# Antibody Fv variants against a HEAT repeat protein from Exiguobacterium

Target, a HEAT repeat sequence from Exiguobacterium: MDNSKDLIELVLDVTASDAERDDAAIDLGFVSNDPSIQTALLTIANDKHTDEMIRASCGESLAQIWMKNNEFDLNNLSRLRGIAHVEALECFERENSDE

Starting Fv, with heavy chain (HC) and light chain (LC) each numbered sequentially: VH: QVQLVQSGAEVKKPGSSVKVSCKASGGSFTSIIISWVRQAPGQGLEYLGWIYINYGSTKYNEKFKGRVTITADKSTSTAYMELSSLRSEDTAVYYCARQILRSRGEGVMLYWGQGTMVTVSS VL: DVVMTQSPLSLPVTLGQPASISCRSSQSLLERGGNNYLYWFQQRPGQSPRRLIYKASNRDSGVPDRFSGSGSGTDFTLKISRVEAEDVGVYYCMQSLESPYTFGQGTKLEIK

All structures here are computed, so every effect on binding is a prediction rather than a measurement.

## CDR-L3 and CDR-H3

The predicted effect of LC L97F is that binding gets neither stronger nor weaker. In the starting design, which is the first parent, LC Leu97 of CDR-L3 rests against target Ser17 and forms a backbone-to-backbone hydrogen bond with target Ala19. Phenylalanine keeps both and also reaches target Glu20, while HC Arg102 gains hydrogen bonds to target Ser61 and Gln64. These additions bring no clear benefit, and leucine stays.

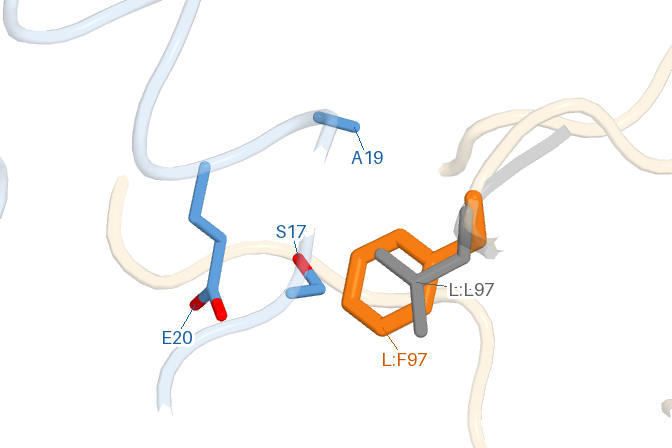
LC L97F with target Ser17, Ala19 and Glu20, showing the old side chain in gray, the new one in orange and target residues in blue. Here and below, any dashes link polar atoms that lie close in one sampled model; the text follows the consensus of the predictions, so the two can differ.

For HC L101R, the prediction is improved binding. The CDR-H3 leucine only grazes target Met53 and Glu87. Arginine lies against target Met53 and Ala56, hydrogen-bonds to target Ser57 and forms salt bridges with target Glu60 and Glu87. It probably suits this site because its long hydrocarbon stem covers nonpolar surface while its charged tip reaches the acids. This variant becomes the parent.

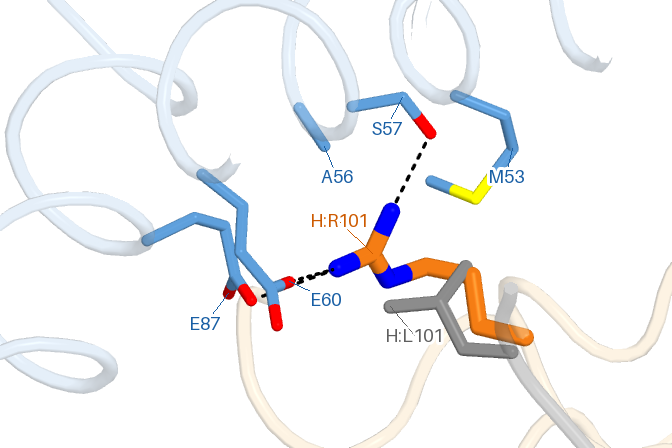
HC L101R with target Met53, Ala56, Ser57, Glu60 and Glu87.

## The light-chain loops and CDR-H1

The LC G33L variant is predicted to show stronger binding than the parent. Glycine at this CDR-L1 position has no persistent contact with the target, whereas leucine settles against target Leu7, Leu10 and Asp23. Burial of hydrophobic surface on the target's helical leucines is the likely source of the gain. The mutation is carried forward, although it leaves LC Glu31 close to the like charge of target Glu20.

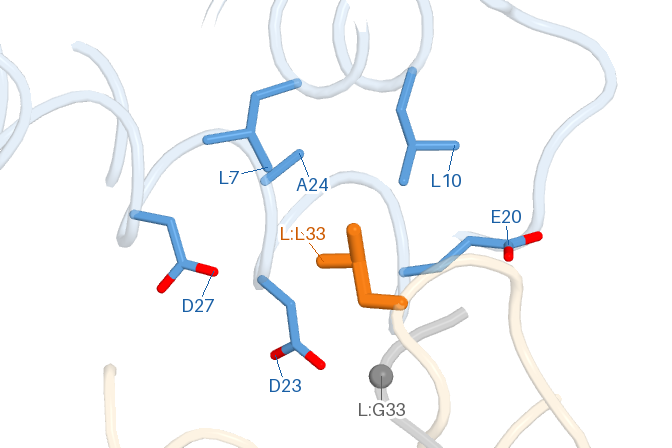
LC G33L with target Leu7, Leu10, Glu20, Asp23, Ala24 and Asp27.

Once LC S96E is introduced, the modeled interaction with the target weakens. Serine and glutamate at this CDR-L3 position both make only marginal contact with target Ala19, and LC Lys55 even gains a salt bridge to target Asp23. The contacts do not explain the decline, and the parent keeps serine.

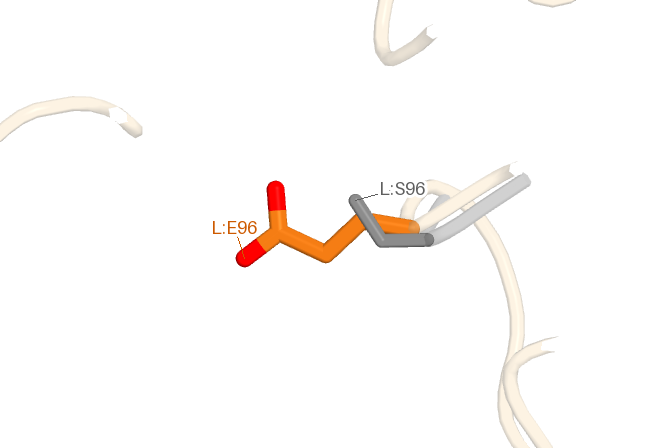
LC S96E, with no target residue close enough to be drawn.

HC T30S, compared with the parent, is predicted to produce equivalent binding. Neither threonine nor serine at this CDR-H1 position engages the target consistently, so the missing methyl group probably matters little. A salt bridge appears between framework residue HC Lys74 and target Glu90 without a clear benefit, and the mutation is not adopted.

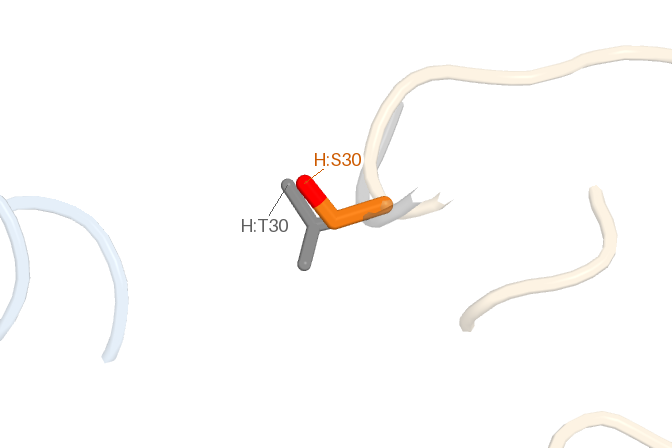
HC T30S, with no target residue near enough to appear.

The expected effect of LC E31G is that binding gets stronger. LC Glu31 in CDR-L1 presses against target Glu20, holding its negative charge near both that residue and target Asp23. Glycine gives up nearly all of this contact but also removes the charge, which plausibly relieves repulsion. HC Arg104 gains a salt bridge to target Asp23, and LC Tyr37 and LC Leu97 now rest on target Glu20, although LC Arg32 loses its salt bridge to that glutamate. This variant becomes the parent.

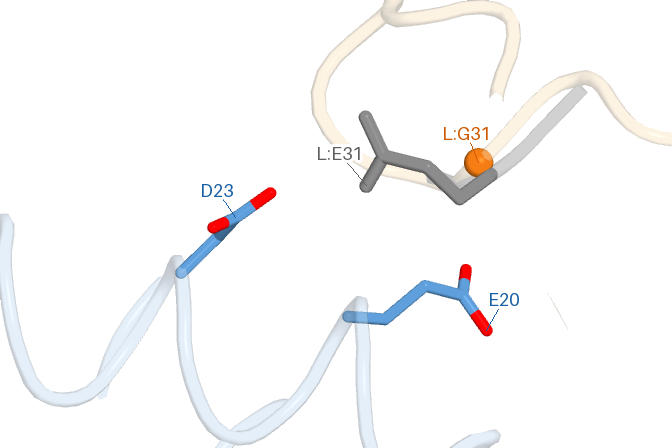
LC E31G with target Glu20 and Asp23.

## CDR-H2, CDR-H3 and CDR-L3

For HC Y52W, the modeling leaves binding essentially unaffected. The CDR-H2 tyrosine contacts target Met53, Ile83 and Glu87 and hydrogen-bonds to the last. Tryptophan keeps the methionine and isoleucine contacts and adds target Ala56, while HC Tyr55 takes over the bond to target Glu87 and loses its own to the backbone of target Ile83. Gains and losses appear to cancel, and tyrosine is retained.

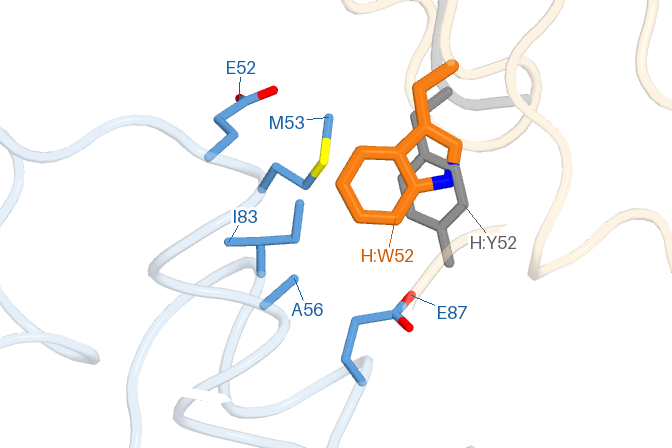
HC Y52W with target Glu52, Met53, Ala56, Ile83 and Glu87.

The HC R102G variant is expected to bind on par with the parent. In CDR-H3, HC Arg102 lies against target Ile26, forms a salt bridge with target Glu60, and hydrogen-bonds to target Ser61, Gln64 and the backbone of target Ser57. Glycine merely brushes target Ile26 and Ser57, and HC Arg104 adds packing against target Asp27. The contacts do not explain why so much can be lost at no evident cost. The parent is unchanged.

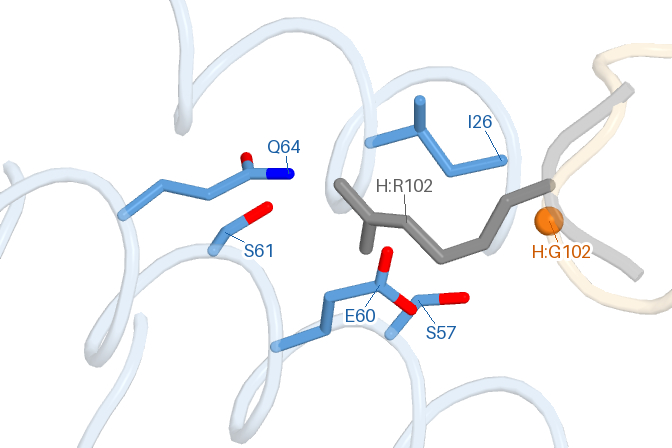
HC R102G with target Ile26, Ser57, Glu60, Ser61 and Gln64.

With HC R102K in place, the predicted interaction weakens. Lysine preserves the charge but none of arginine's polar bonds, and it only skims target Asp23 and Ile26. Nearby contacts also shift: HC Arg101 gains packing on target Ile26 and Ser57, while both it and HC Tyr52 lose target Met53. Because glycine is tolerated, the penalty may come from this rearrangement or from housing a long, unpaired side chain. Arginine stays.

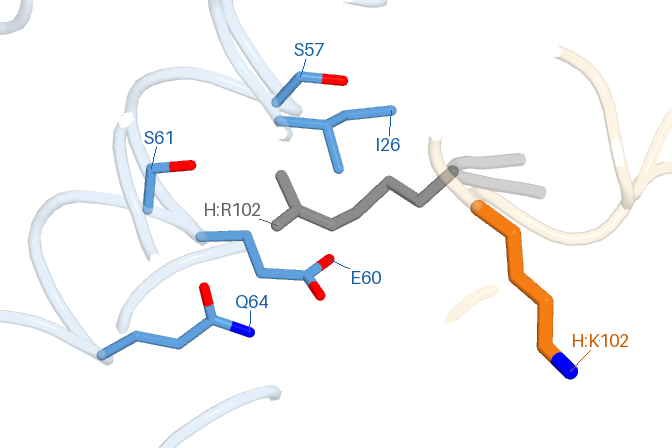
HC R102K with target Ile26, Ser57, Glu60, Ser61 and Gln64.

Relative to the parent, LC S96K produces looser binding in the model. Lysine, like serine, hardly reaches target Ala19. Some contacts form elsewhere, but HC Arg104 loses target Asp23 and HC Ile33 loses target Met53. Since both charges fare poorly at LC position 96, side-chain size or the burial of any charge is a likelier cause than its sign. The mutation is dropped.

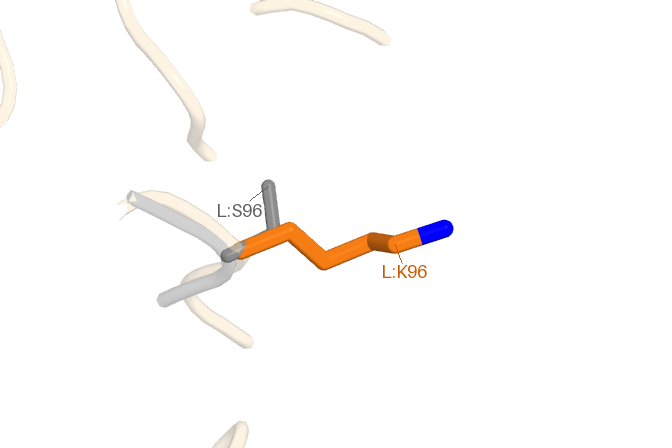
LC S96K, with no target residue within drawing range.

## CDR-H3 and CDR-L1

The predicted effect of HC R101G is that binding gets weaker. Glycine makes no lasting contact, giving up the packing on target Met53, the hydrogen bond to target Ser57 and the salt bridges to target Glu60 and Glu87. Arginine outperforms both leucine and glycine here, which suggests that its reach and charged tip matter more than bulk alone. It remains in the parent.

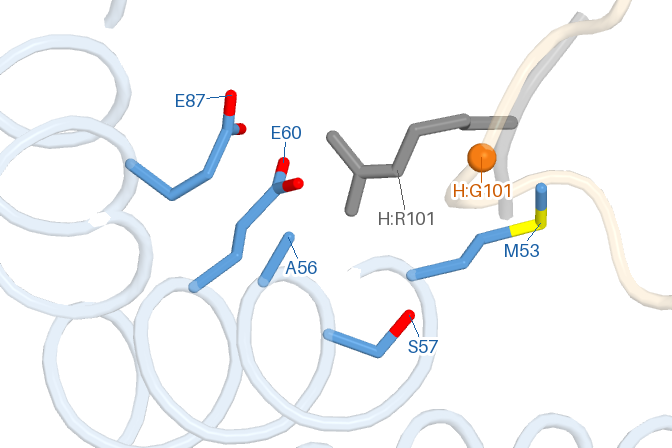
HC R101G with target Met53, Ala56, Ser57, Glu60 and Glu87.

For LC L33W, the computed result is poorer binding. In the parent, leucine fits among target Leu7, Leu10, Asp23 and Ala24. Tryptophan keeps only the first of these and otherwise meets target Met1, Asn3 and Asp6 at the amino terminus, while HC Arg104 loses its hold on target Asp23. The site seems to reward a medium-sized hydrophobic group but to lack room for an indole ring. Leucine is kept.

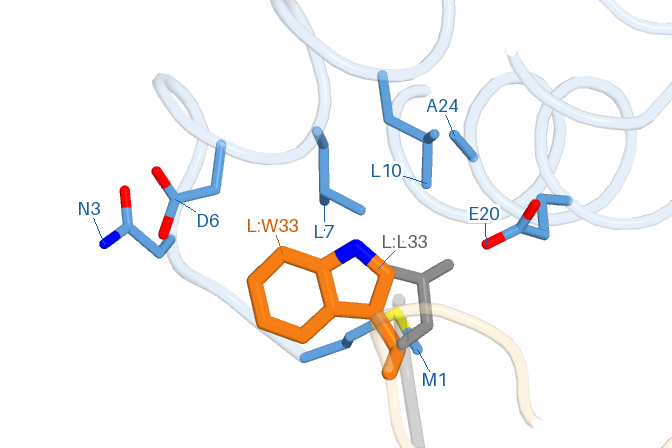
LC L33W with target Met1, Asn3, Asp6, Leu7, Leu10 and Ala24.

The HC R104G variant is expected to show weaker binding than the parent. This CDR-H3 arginine lies across target Asp23 and Ile26 and forms salt bridges with target Asp23 and Asp27. Glycine scarcely reaches either acid, and the neighboring HC Arg101 and HC Arg102 lose packing on target Met53 and Ile26, respectively. Depriving the acidic pair of its positive partner probably accounts for much of the loss, and arginine is retained.

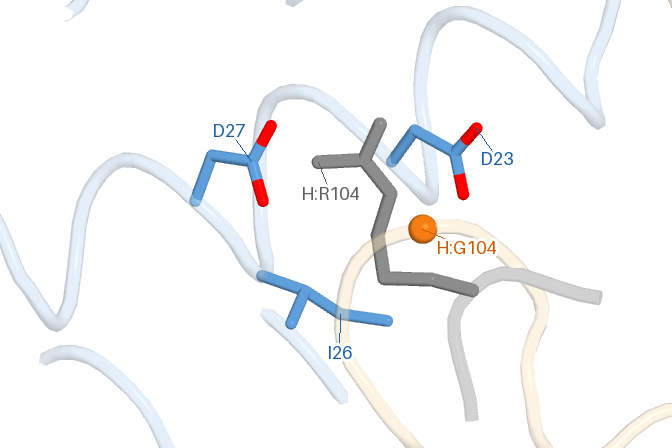
HC R104G with target Asp23, Ile26 and Asp27.

Once LC R32L is introduced, the computed interaction weakens. LC Arg32 in CDR-L1 touches target Leu10, forms a salt bridge with target Asp13 and hydrogen-bonds through its backbone to target Glu20. Leucine preserves the packing and the backbone bond but cannot pair with the aspartate, which points to charge as the missing feature. The bridge from HC Arg104 to target Asp23 also disappears. The mutation is not kept.

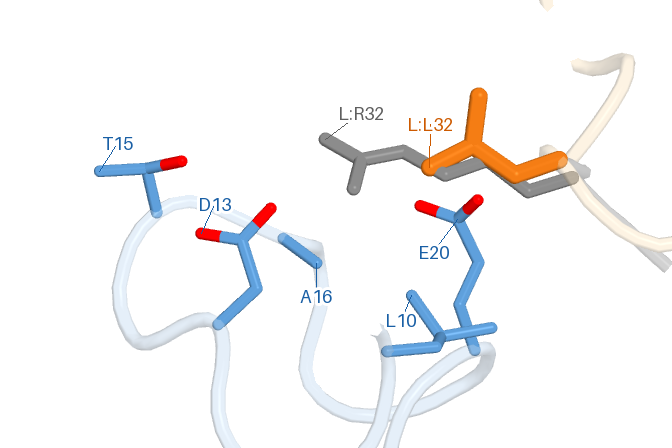
LC R32L with target Leu10, Asp13, Thr15, Ala16 and Glu20.

LC R32F, set against the parent, is predicted to give looser binding. Phenylalanine likewise keeps the contact with target Leu10 and the backbone bond to target Glu20 but forfeits the salt bridge to target Asp13, and HC Arg104 separates from target Asp23. Neither an aliphatic nor an aromatic group appears able to replace the charge pair, so arginine stays.

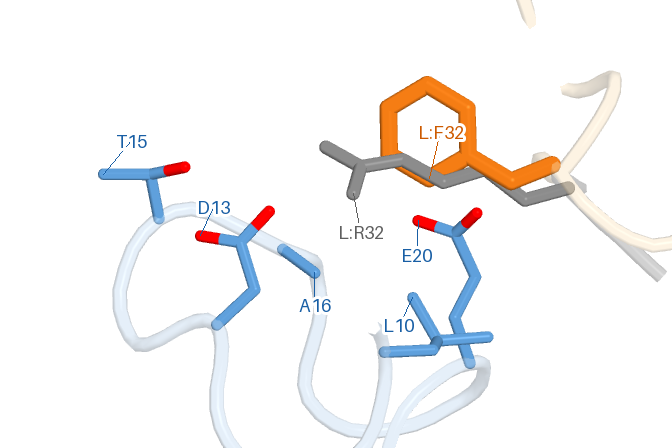
LC R32F with target Leu10, Asp13, Thr15, Ala16 and Glu20.

The modeled effect of HC S103G is that binding gets weaker. Neither residue holds a contact with the target, so the cause is probably indirect. Although some contacts form elsewhere, HC Arg102 and HC Tyr55 lose their bonds to the backbones of target Ser57 and Ile83, respectively, and HC Tyr52 loses target Met53. Glycine here may loosen the stretch of CDR-H3 that positions the arginines. The parent keeps serine.

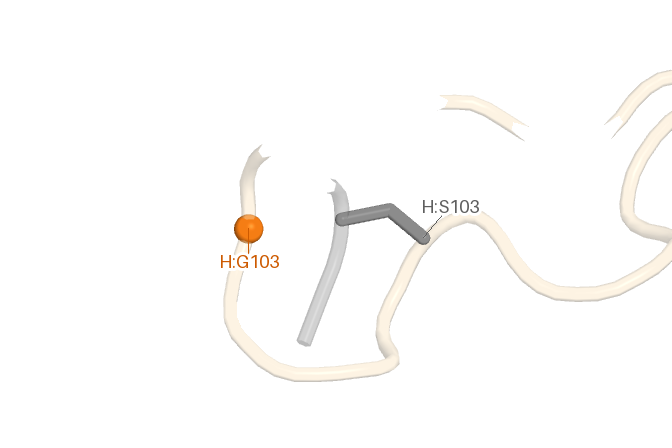
HC S103G, with no target residue close enough to be shown.

## CDR-L3 beside target Ser17

For LC L97Y, the prediction is that binding is about the same. Leucine already rests against target Ser17 and Glu20, and tyrosine does likewise while adding a hydrogen bond to the glutamate. HC Arg104 meanwhile loses its salt bridge to target Asp23, which may offset the new bond. The mutation is not carried forward.

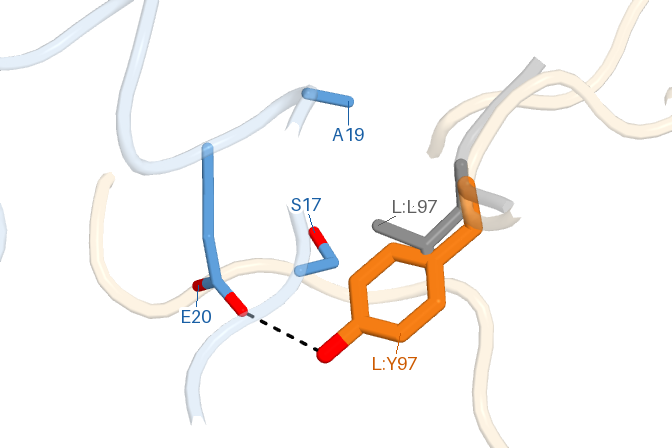
LC L97Y with target Ser17, Ala19 and Glu20.

The LC E98V variant is expected to bind about as well as the parent. Glutamate makes only glancing contact with target Ser17, and valine makes no stable contact at all. Unlike LC Glu31, this acid is not pressed against a target carboxylate in its parent, which may be why removing it changes little. The parent stands.

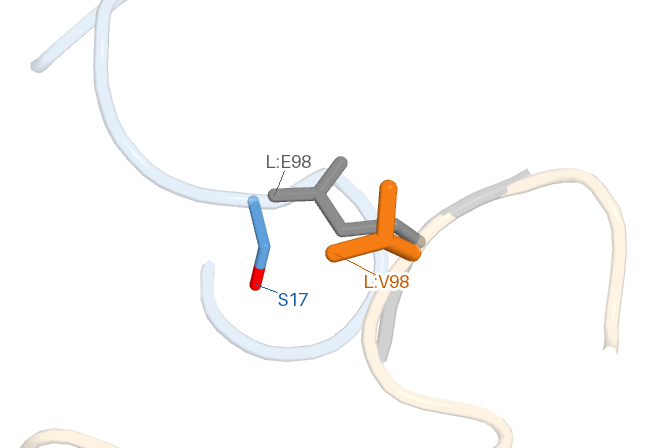
LC E98V with target Ser17.

## The interface as a whole

The best design combines HC L101R, LC G33L and LC E31G. It is predicted to bind far better than the starting Fv, and its interface is modeled with confidence.

Final sequence: VH: QVQLVQSGAEVKKPGSSVKVSCKASGGSFTSIIISWVRQAPGQGLEYLGWIYINYGSTKYNEKFKGRVTITADKSTSTAYMELSSLRSEDTAVYYCARQIRRSRGEGVMLYWGQGTMVTVSS VL: DVVMTQSPLSLPVTLGQPASISCRSSQSLLGRLGNNYLYWFQQRPGQSPRRLIYKASNRDSGVPDRFSGSGSGTDFTLKISRVEAEDVGVYYCMQSLESPYTFGQGTKLEIK

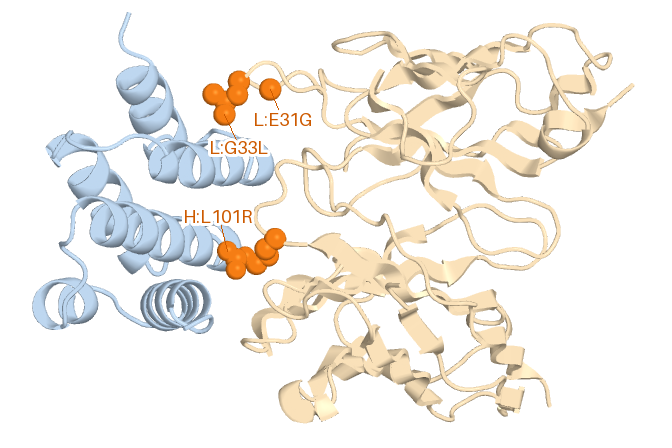
The whole final complex, with the target in pale blue, the binder in pale orange and side chains that differ from the start as orange spheres.

The predictions favor a binder that meets this acidic surface with well-placed arginines: at HC 101 for target Glu60 and Glu87, at HC 104 for target Asp23 and Asp27, and at LC 32 for target Asp13. They also favor a medium-sized hydrophobic side chain, leucine, at LC 33 against target Leu7 and Leu10, and glycine over glutamate at LC 31.

In the model, the CDR-H2 aromatics HC Trp50, Tyr52 and Tyr55 cover the patch around target Met53 and Ile83, with tryptophan also accepted at HC 52. LC 97 tolerates leucine, phenylalanine or tyrosine, and HC 30 and LC 98 are indifferent to the mutations tried. HC 102 does about as well with glycine as with arginine, so a well-connected residue is not necessarily an essential one.

The predictions argue against an acid beside target Glu20 and Asp23, a bulky ring at LC 33, a hydrophobic replacement at LC 32, lysine at HC 102 and glycine at HC 103. At LC 96 they prefer a small serine to a long side chain of either charge. Positive charge appears to help where it can pair with a target carboxylate, rather than wherever it is added.